# A nanobody against a Streptomyces anti-sigma factor antagonist

The target is an anti-sigma factor antagonist from Streptomyces.

Target sequence: MIQPRPLTVDHTSDRRGTLLTLCGELDYEATGCVQEALRHVRLSAGERLVLDLSAVTFCDSNGVTLLVGAHRTARAQDADLAVTGLLPPVAKVLRITGLDTVLAVYGTPEEAFADVP

Starting nanobody, numbered sequentially along the chain: QVQLQESGGGLVQAGGSLRLSCAASGSLSSFIRLGWYRQAPGKQRELVAVIILDVIRYADSVKGRFTISRDNAKNTVYLQMDSLRPEDTAVYYCNALGLSSSYPDYWGQGTQVTVSS

Modelled complex:
Amino acid sequence: MIQPRPLTVDHTSDRRGTLLTLCGELDYEATGCVQEALRHVRLSAGERLVLDLSAVTFCDSNGVTLLVGAHRTARAQDADLAVTGLLPPVAKVLRITGLDTVLAVYGTPEEAFADVP
Amino acid sequence: QVQLQESGGGLVQAGGSLRLSCAASGSLSSFIRLGWYRQAPGKQRELVAVIILDVIRYADSVKGRFTISRDNAKNTVYLQMDSLRPEDTAVYYCNALGLSSSYPDYWGQGTQVTVSS
């Protein structure tokens, strides 16, 4: 394709938290879309914010900033952040930054929600 | 360019305490990772303590004795070292990983800590 599609974010409620399904590239142009989705996240203490990144093909430093913002959104509501479905380019960025040692990482959203205390 | 300056090293008897400081020339919020490393003579540099986002991790050899903290208003990272042992003798380095596309890795010049028996 000559033009990549803008990143999309779908919001799904779960009894154990919130699922955001992202599709596209986590870069500067994703900022508004992701920040808007995060503004609508409502979590109870002990719940989990889950980002399904299985359709996210790229993450730069702006994308890392958005993941940090997602982490802070969950922590502000006494919840945590999990990420799922990491493709190799995104997994590499998380490894370089050390975020893979602080964020919960799962293969699928179902696994992430099954592991909520 | 960010500059990191350590202070607070010195000579102390075993069982004593020291507090190291690392002053950054810019805002600490511009870093994804802040930490302390040390290098004893003839050994490789090793992790002592690190803050990634709001998560703190320690090397096993210092857990319960050392405490890392930060003061965002002073752009300063601290390492409180209690119950010091001769094997803690080393040059201690402040480290910060920047949040940009290259993830620049900044190091201080080091401060000597010597623990006598």

Every structure and outcome here comes from prediction, and none from measurement.

## CDR3 and the neighbouring CDR2 loop

Introduce S100I into the starting nanobody, the first template, and what you get is no real shift in predicted binding. Ser100, in CDR3, only grazes target Ser61, and isoleucine does the same, so the added hydrophobic bulk seems to find little to cover. Binder Ile32 gains contact with target Thr97, to no evident benefit.

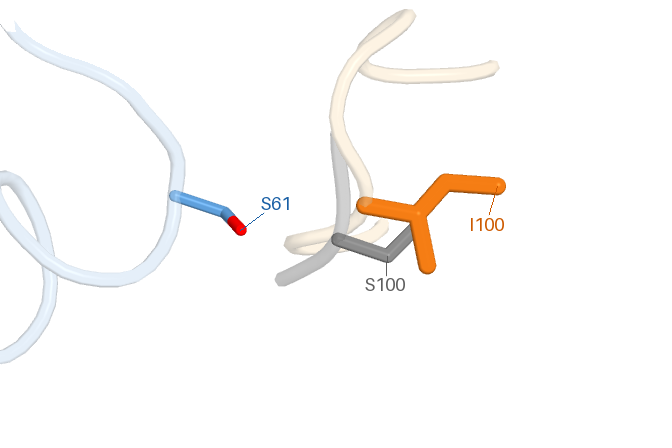
S100I beside target Ser61, with the old side chain gray, the new one orange and the target blue. Each close-up shows one of several predicted models, with close polar atoms joined by dashes; only those that persist from model to model count as bonds in the text.

For this binder, L53I+Y103I is predicted to be binding-neutral. In CDR2, Ile53 keeps leucine's contacts with target Val68, His71 and Leu99, as befits a similar side chain. In CDR3, Ile103 retains target Ser61 and Thr97 but lacks tyrosine's reach to Val64 and Ile96.

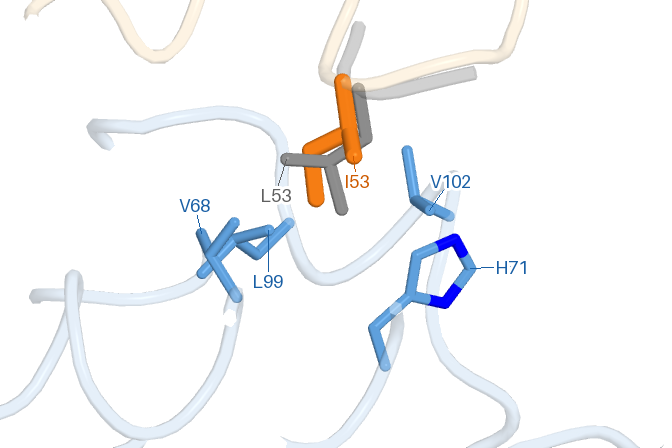
L53I among target Val68, His71, Leu99 and Val102.

L99M+Y103N likely leaves modelled complex formation unaffected. In CDR3, the binder's Leu99 rests against target Val64, whereas methionine meets Val68. Asn103 only skims the surface that tyrosine covered, which suggests that this template depends little on the ring.

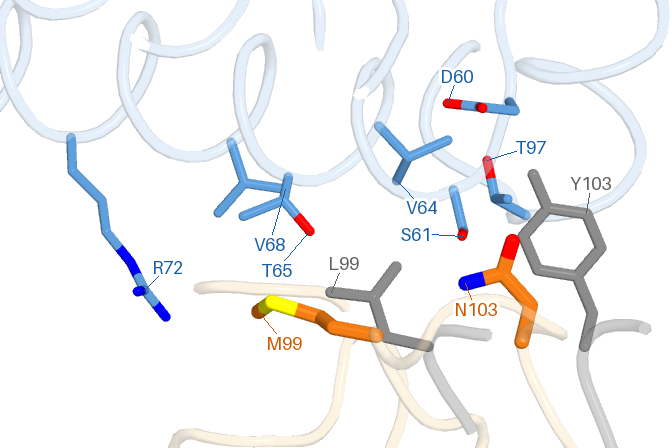
L99M+Y103N near target Ser61, Val64, Val68 and Thr97.

As far as binding the target goes, L53V+L97D is predicted to be neutral. The shorter Val53 keeps target Val68 and trades His71 and Leu99 for Val102, while Asp97 in CDR3 gives up leucine's contact with target Thr97. Nearby packing rearranges and may compensate: binder Ile32 moves to target Val68, and binder Leu99 picks up target Thr97 as binder Tyr103 leaves it.

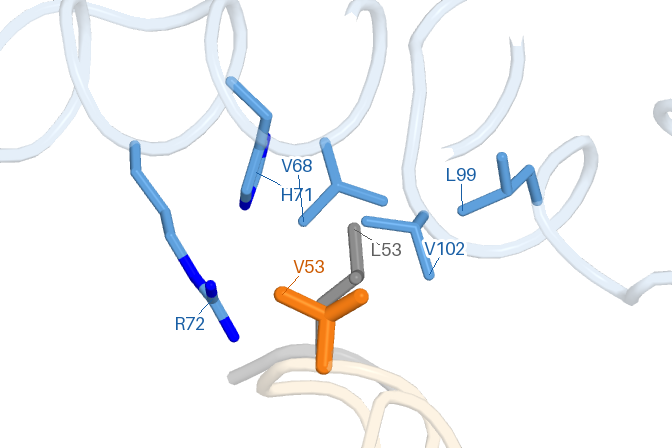
L53V with target Val68, His71, Arg72, Leu99 and Val102.

## The target surface from Ile96 to Val102

Introduce I32L+I52P+Y103R and what you get is a decline in predicted binding. In the template, Ile32 of CDR1 contacts target Leu99, and Ile52 of CDR2 covers target Gly98 and Val102. The mutant cannot be placed reliably. Proline may distort CDR2, or arginine may suit tyrosine's largely nonpolar site poorly, but no swap can be singled out.

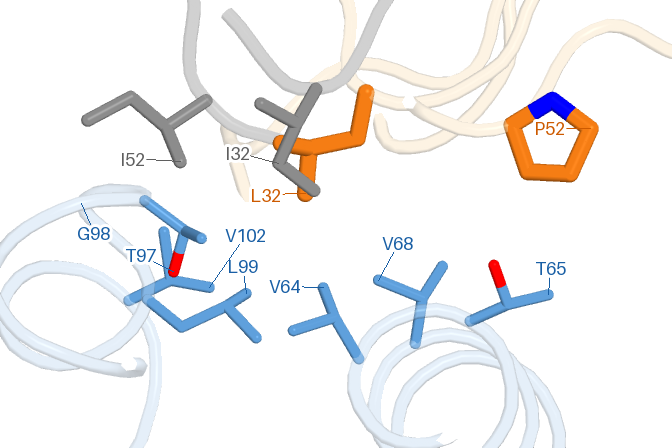
I32L+I52P with target Val64, Val68, Gly98, Leu99 and Val102.

For this binder, I52V+Y103I is computed to be binding-neutral. Val52 keeps target Val102 but loses Gly98, and Ile103 holds only target Thr97. Smaller hydrophobic side chains appear tolerable at both positions.

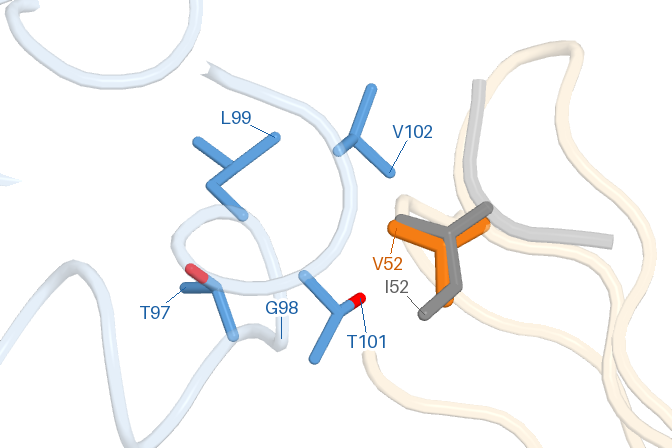
I52V beside target Thr97, Gly98, Leu99, Thr101 and Val102.

R33T likely disfavors complex formation, by prediction. Arg33, in CDR1, merely brushes target Ile96, Thr97 and Gly98, yet with threonine no dependable binding geometry emerges. Arginine's length or hydrogen-bonding ability may matter more than those light contacts suggest.

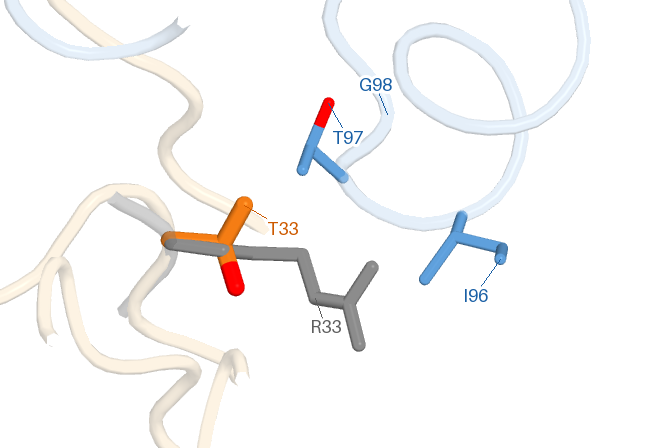
R33T next to target Ile96, Thr97 and Gly98.

As far as binding the target goes, I52V+L99I+Y103E is expected to be detrimental. The original side chains cover a target surface including Val64, Ile96 and Val102, and the mutant's placement is uncertain. Since I52V was tolerated earlier, suspicion falls on the branching of Ile99 or the charge of Glu103, though neither is isolated.

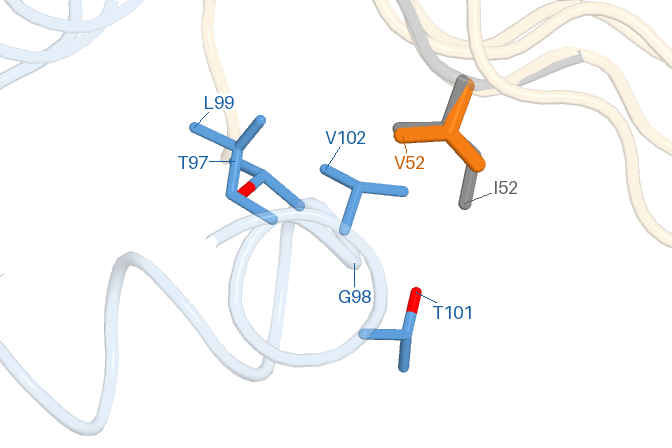
I52V, with the mutant laid onto the template's pose, near target Gly98, Leu99 and Val102.

Introduce L97R+L99D and what you get is weaker predicted binding. These CDR3 leucines lie against target Thr97 and Val64, respectively, and charging both leaves no convincing complex. Position 97 accepted aspartate earlier, so the cost may lie in arginine specifically, in Asp99, or in losing both leucines together.

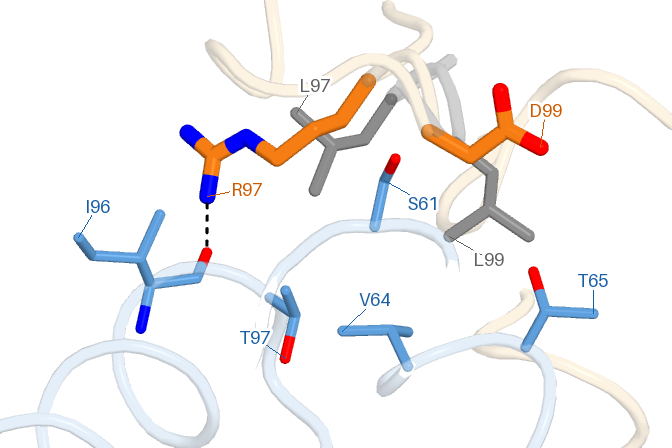
L97R+L99D with target Ser61, Val64, Thr65, Ile96 and Thr97.

## CDR2 and the helix around target Val68

For this binder, L34V+V55I+R57K greatly helps predicted binding, and the mutant becomes the template. In CDR2, Val55 touched only target Val102, while the longer isoleucine also reaches Val68 and His71, plausibly filling space between the helices. Lys57 gives up arginine's hydrogen bond to the target's Thr101 backbone but lies along Thr101 and Val102. Position 34, in CDR1, makes no lasting target contact with either side chain.

Elsewhere, binder Ile32 shifts from target Leu99 to Val64 and Thr97, binder Leu53 leaves target His71 and Leu99, and binder Arg33 gains a hydrogen bond to the target's Ile96 backbone. The credit belongs to the swaps jointly.

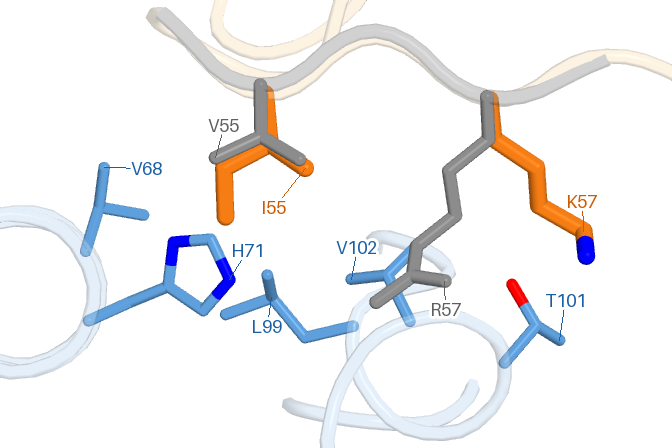
V55I+R57K, with the old binder laid onto the new pose, among target Val68, His71, Thr101 and Val102.

L53W+D54S likely disfavors modelled complex formation, and strongly. In the new template, Leu53 sits against target Val64, Thr65 and Val68, and Asp54 forms a salt bridge with target Arg72. The mutant finds no reliable placement, which could reflect crowding by tryptophan or loss of the charge pair.

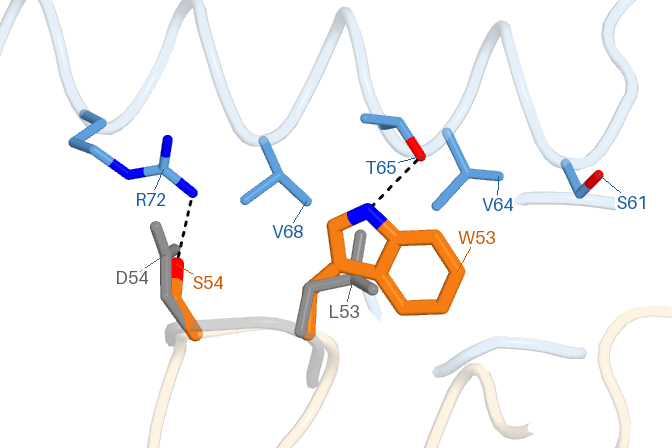
L53W+D54S facing target Val64, Thr65, Val68 and Arg72.

## CDR3 and the polar contacts

As far as binding the target goes, Y103F is predicted to be detrimental. Tyrosine contacts target Ile96 and Thr97, and phenylalanine adds Ser61, Val64 and Val93. However, binder Arg33 loses a hydrogen bond to the target's Thr97 backbone, and binder Leu53 loses target Val64. Those losses may outweigh the ring's wider contact.

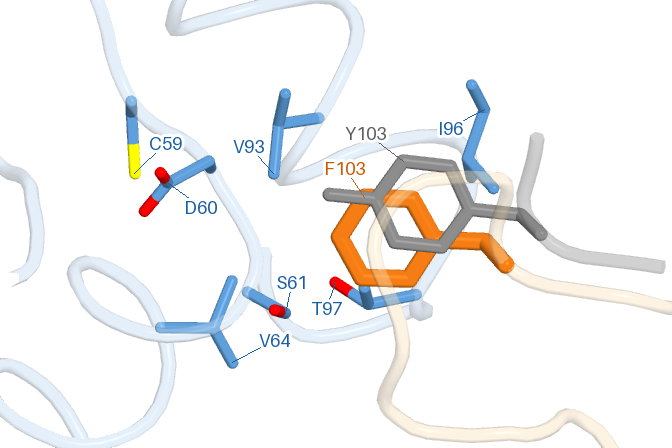
Y103F among target Ser61, Val64, Val93, Ile96 and Thr97.

Introduce L97F+L99Y and what you get is a steep decline in predicted binding. Phe97 keeps target Ile96 but loses Thr97, and Tyr99 reaches only target Ser61, as leucine did. Binder Arg33 again loses its bond to target Thr97, while binder Ile32 and Tyr103 lose target Val64 and Ile96, respectively. The rings seem to unsettle their neighbours without adding contacts.

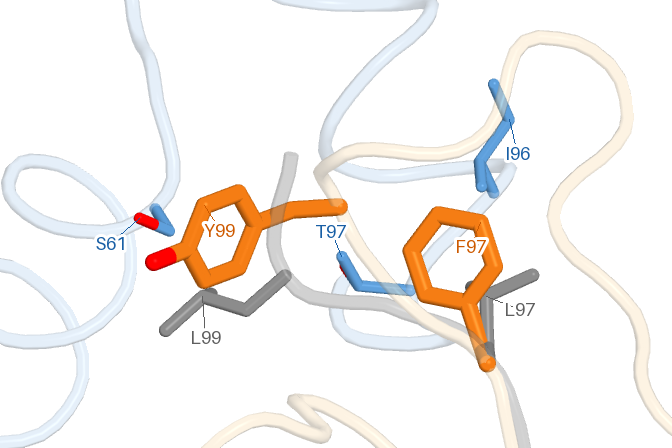
L97F+L99Y, with the old binder laid onto the new pose, beside target Ser61, Ile96 and Thr97.

For this binder, D54S alone is modelled as binding-neutral. A hydrogen bond to target Arg72 replaces the salt bridge and apparently suffices. This points to tryptophan as the main liability in L53W+D54S.

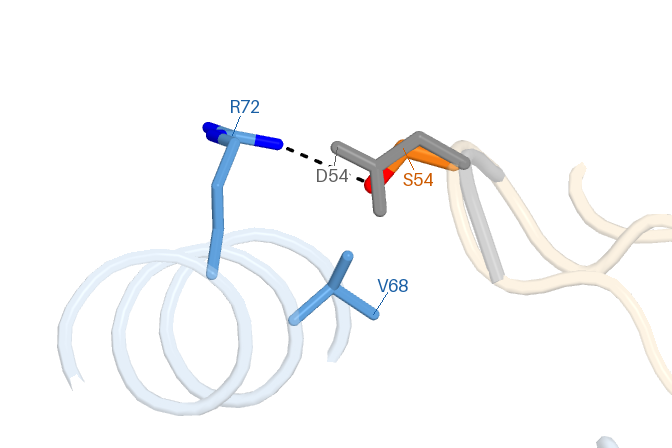
D54S near target Val68 and Arg72.

L99K likely favors complex formation in the prediction, and it joins the template. Lys99 keeps leucine's contact with target Ser61 and adds a hydrogen bond to it from the binder's backbone, while binder Tyr103 loses target Thr97. No salt bridge appears, so the gain may reflect how the loop sits more than charge pairing.

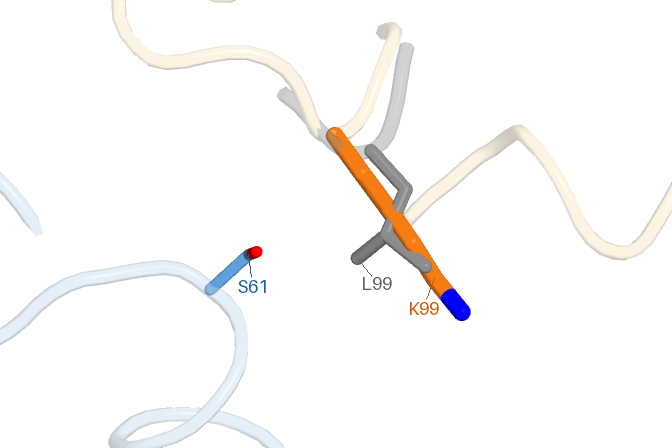
L99K beside target Ser61.

As far as binding the target goes, S101P+Y103F is predicted to be beneficial, and both swaps are kept. Neither serine nor proline at CDR3 position 101 holds a target contact. Phe103 keeps target Val93 and Ile96 and adds Thr97. Binder Ser100 now meets target Asp60 and hydrogen-bonds with target Ser61, as binder Lys99 loses its backbone bond. Proline may hold the loop in a useful shape. Because Y103F alone fared worse on the previous template, its effect may depend on Pro101, Lys99 or both.

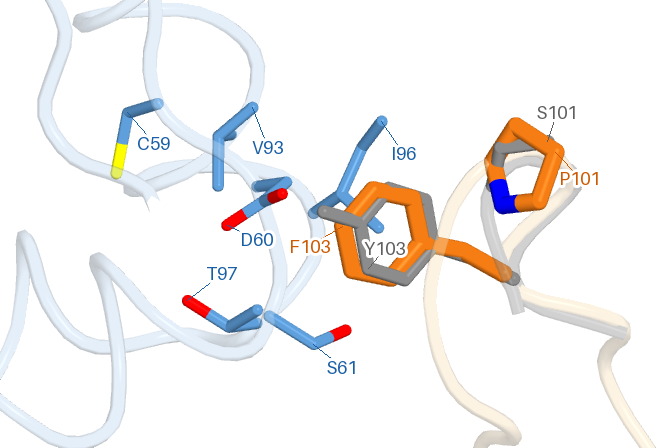
S101P+Y103F with target Asp60, Ser61, Val93, Ile96 and Thr97.

## The whole interface

The best design carries L34V+V55I+R57K+L99K+S101P+Y103F. Its interface is confidently modelled, and it is predicted to bind far better than the start.

Final sequence: QVQLQESGGGLVQAGGSLRLSCAASGSLSSFIRVGWYRQAPGKQRELVAVIILDIIKYADSVKGRFTISRDNAKNTVYLQMDSLRPEDTAVYYCNALGKSPSFPDYWGQGTQVTVSS

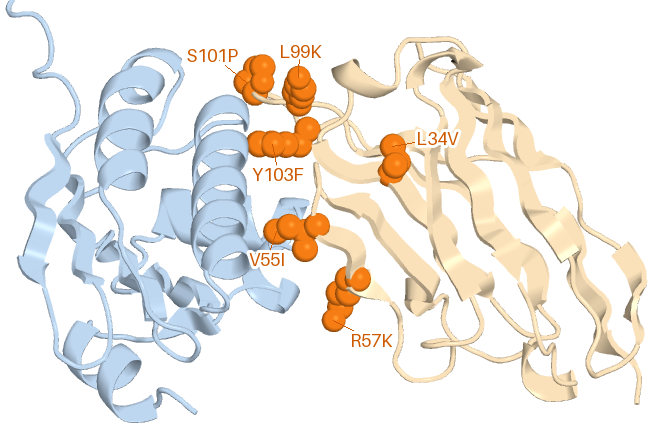
The final complex, with the target pale blue, the binder pale orange and side chains that differ from the start as orange spheres.

The predictions favor medium-sized aliphatic side chains at binder positions 32, 52, 53 and 55, covering target Val64, Val68, Leu99 and Val102. Ile55 is best kept with Val34 and Lys57, since the largest gain comes from that set. Binder Leu97 and Phe103 cover the target's Ile96 and Thr97, with phenylalanine favored only alongside Lys99 and Pro101.

For polar contacts, the predictions favor binder Arg33 against the target backbone at Ile96 and Thr97, and a CDR3 shape that brings Ser100 to target Ser61. Either aspartate or serine at binder position 54 serves target Arg72.

They argue against threonine at binder position 33 and probably tryptophan at 53, and against the aromatic or charged pairs tried at 97 and 99. Proline at 52 and charge at 103 also warrant caution, though both were seen only alongside other swaps.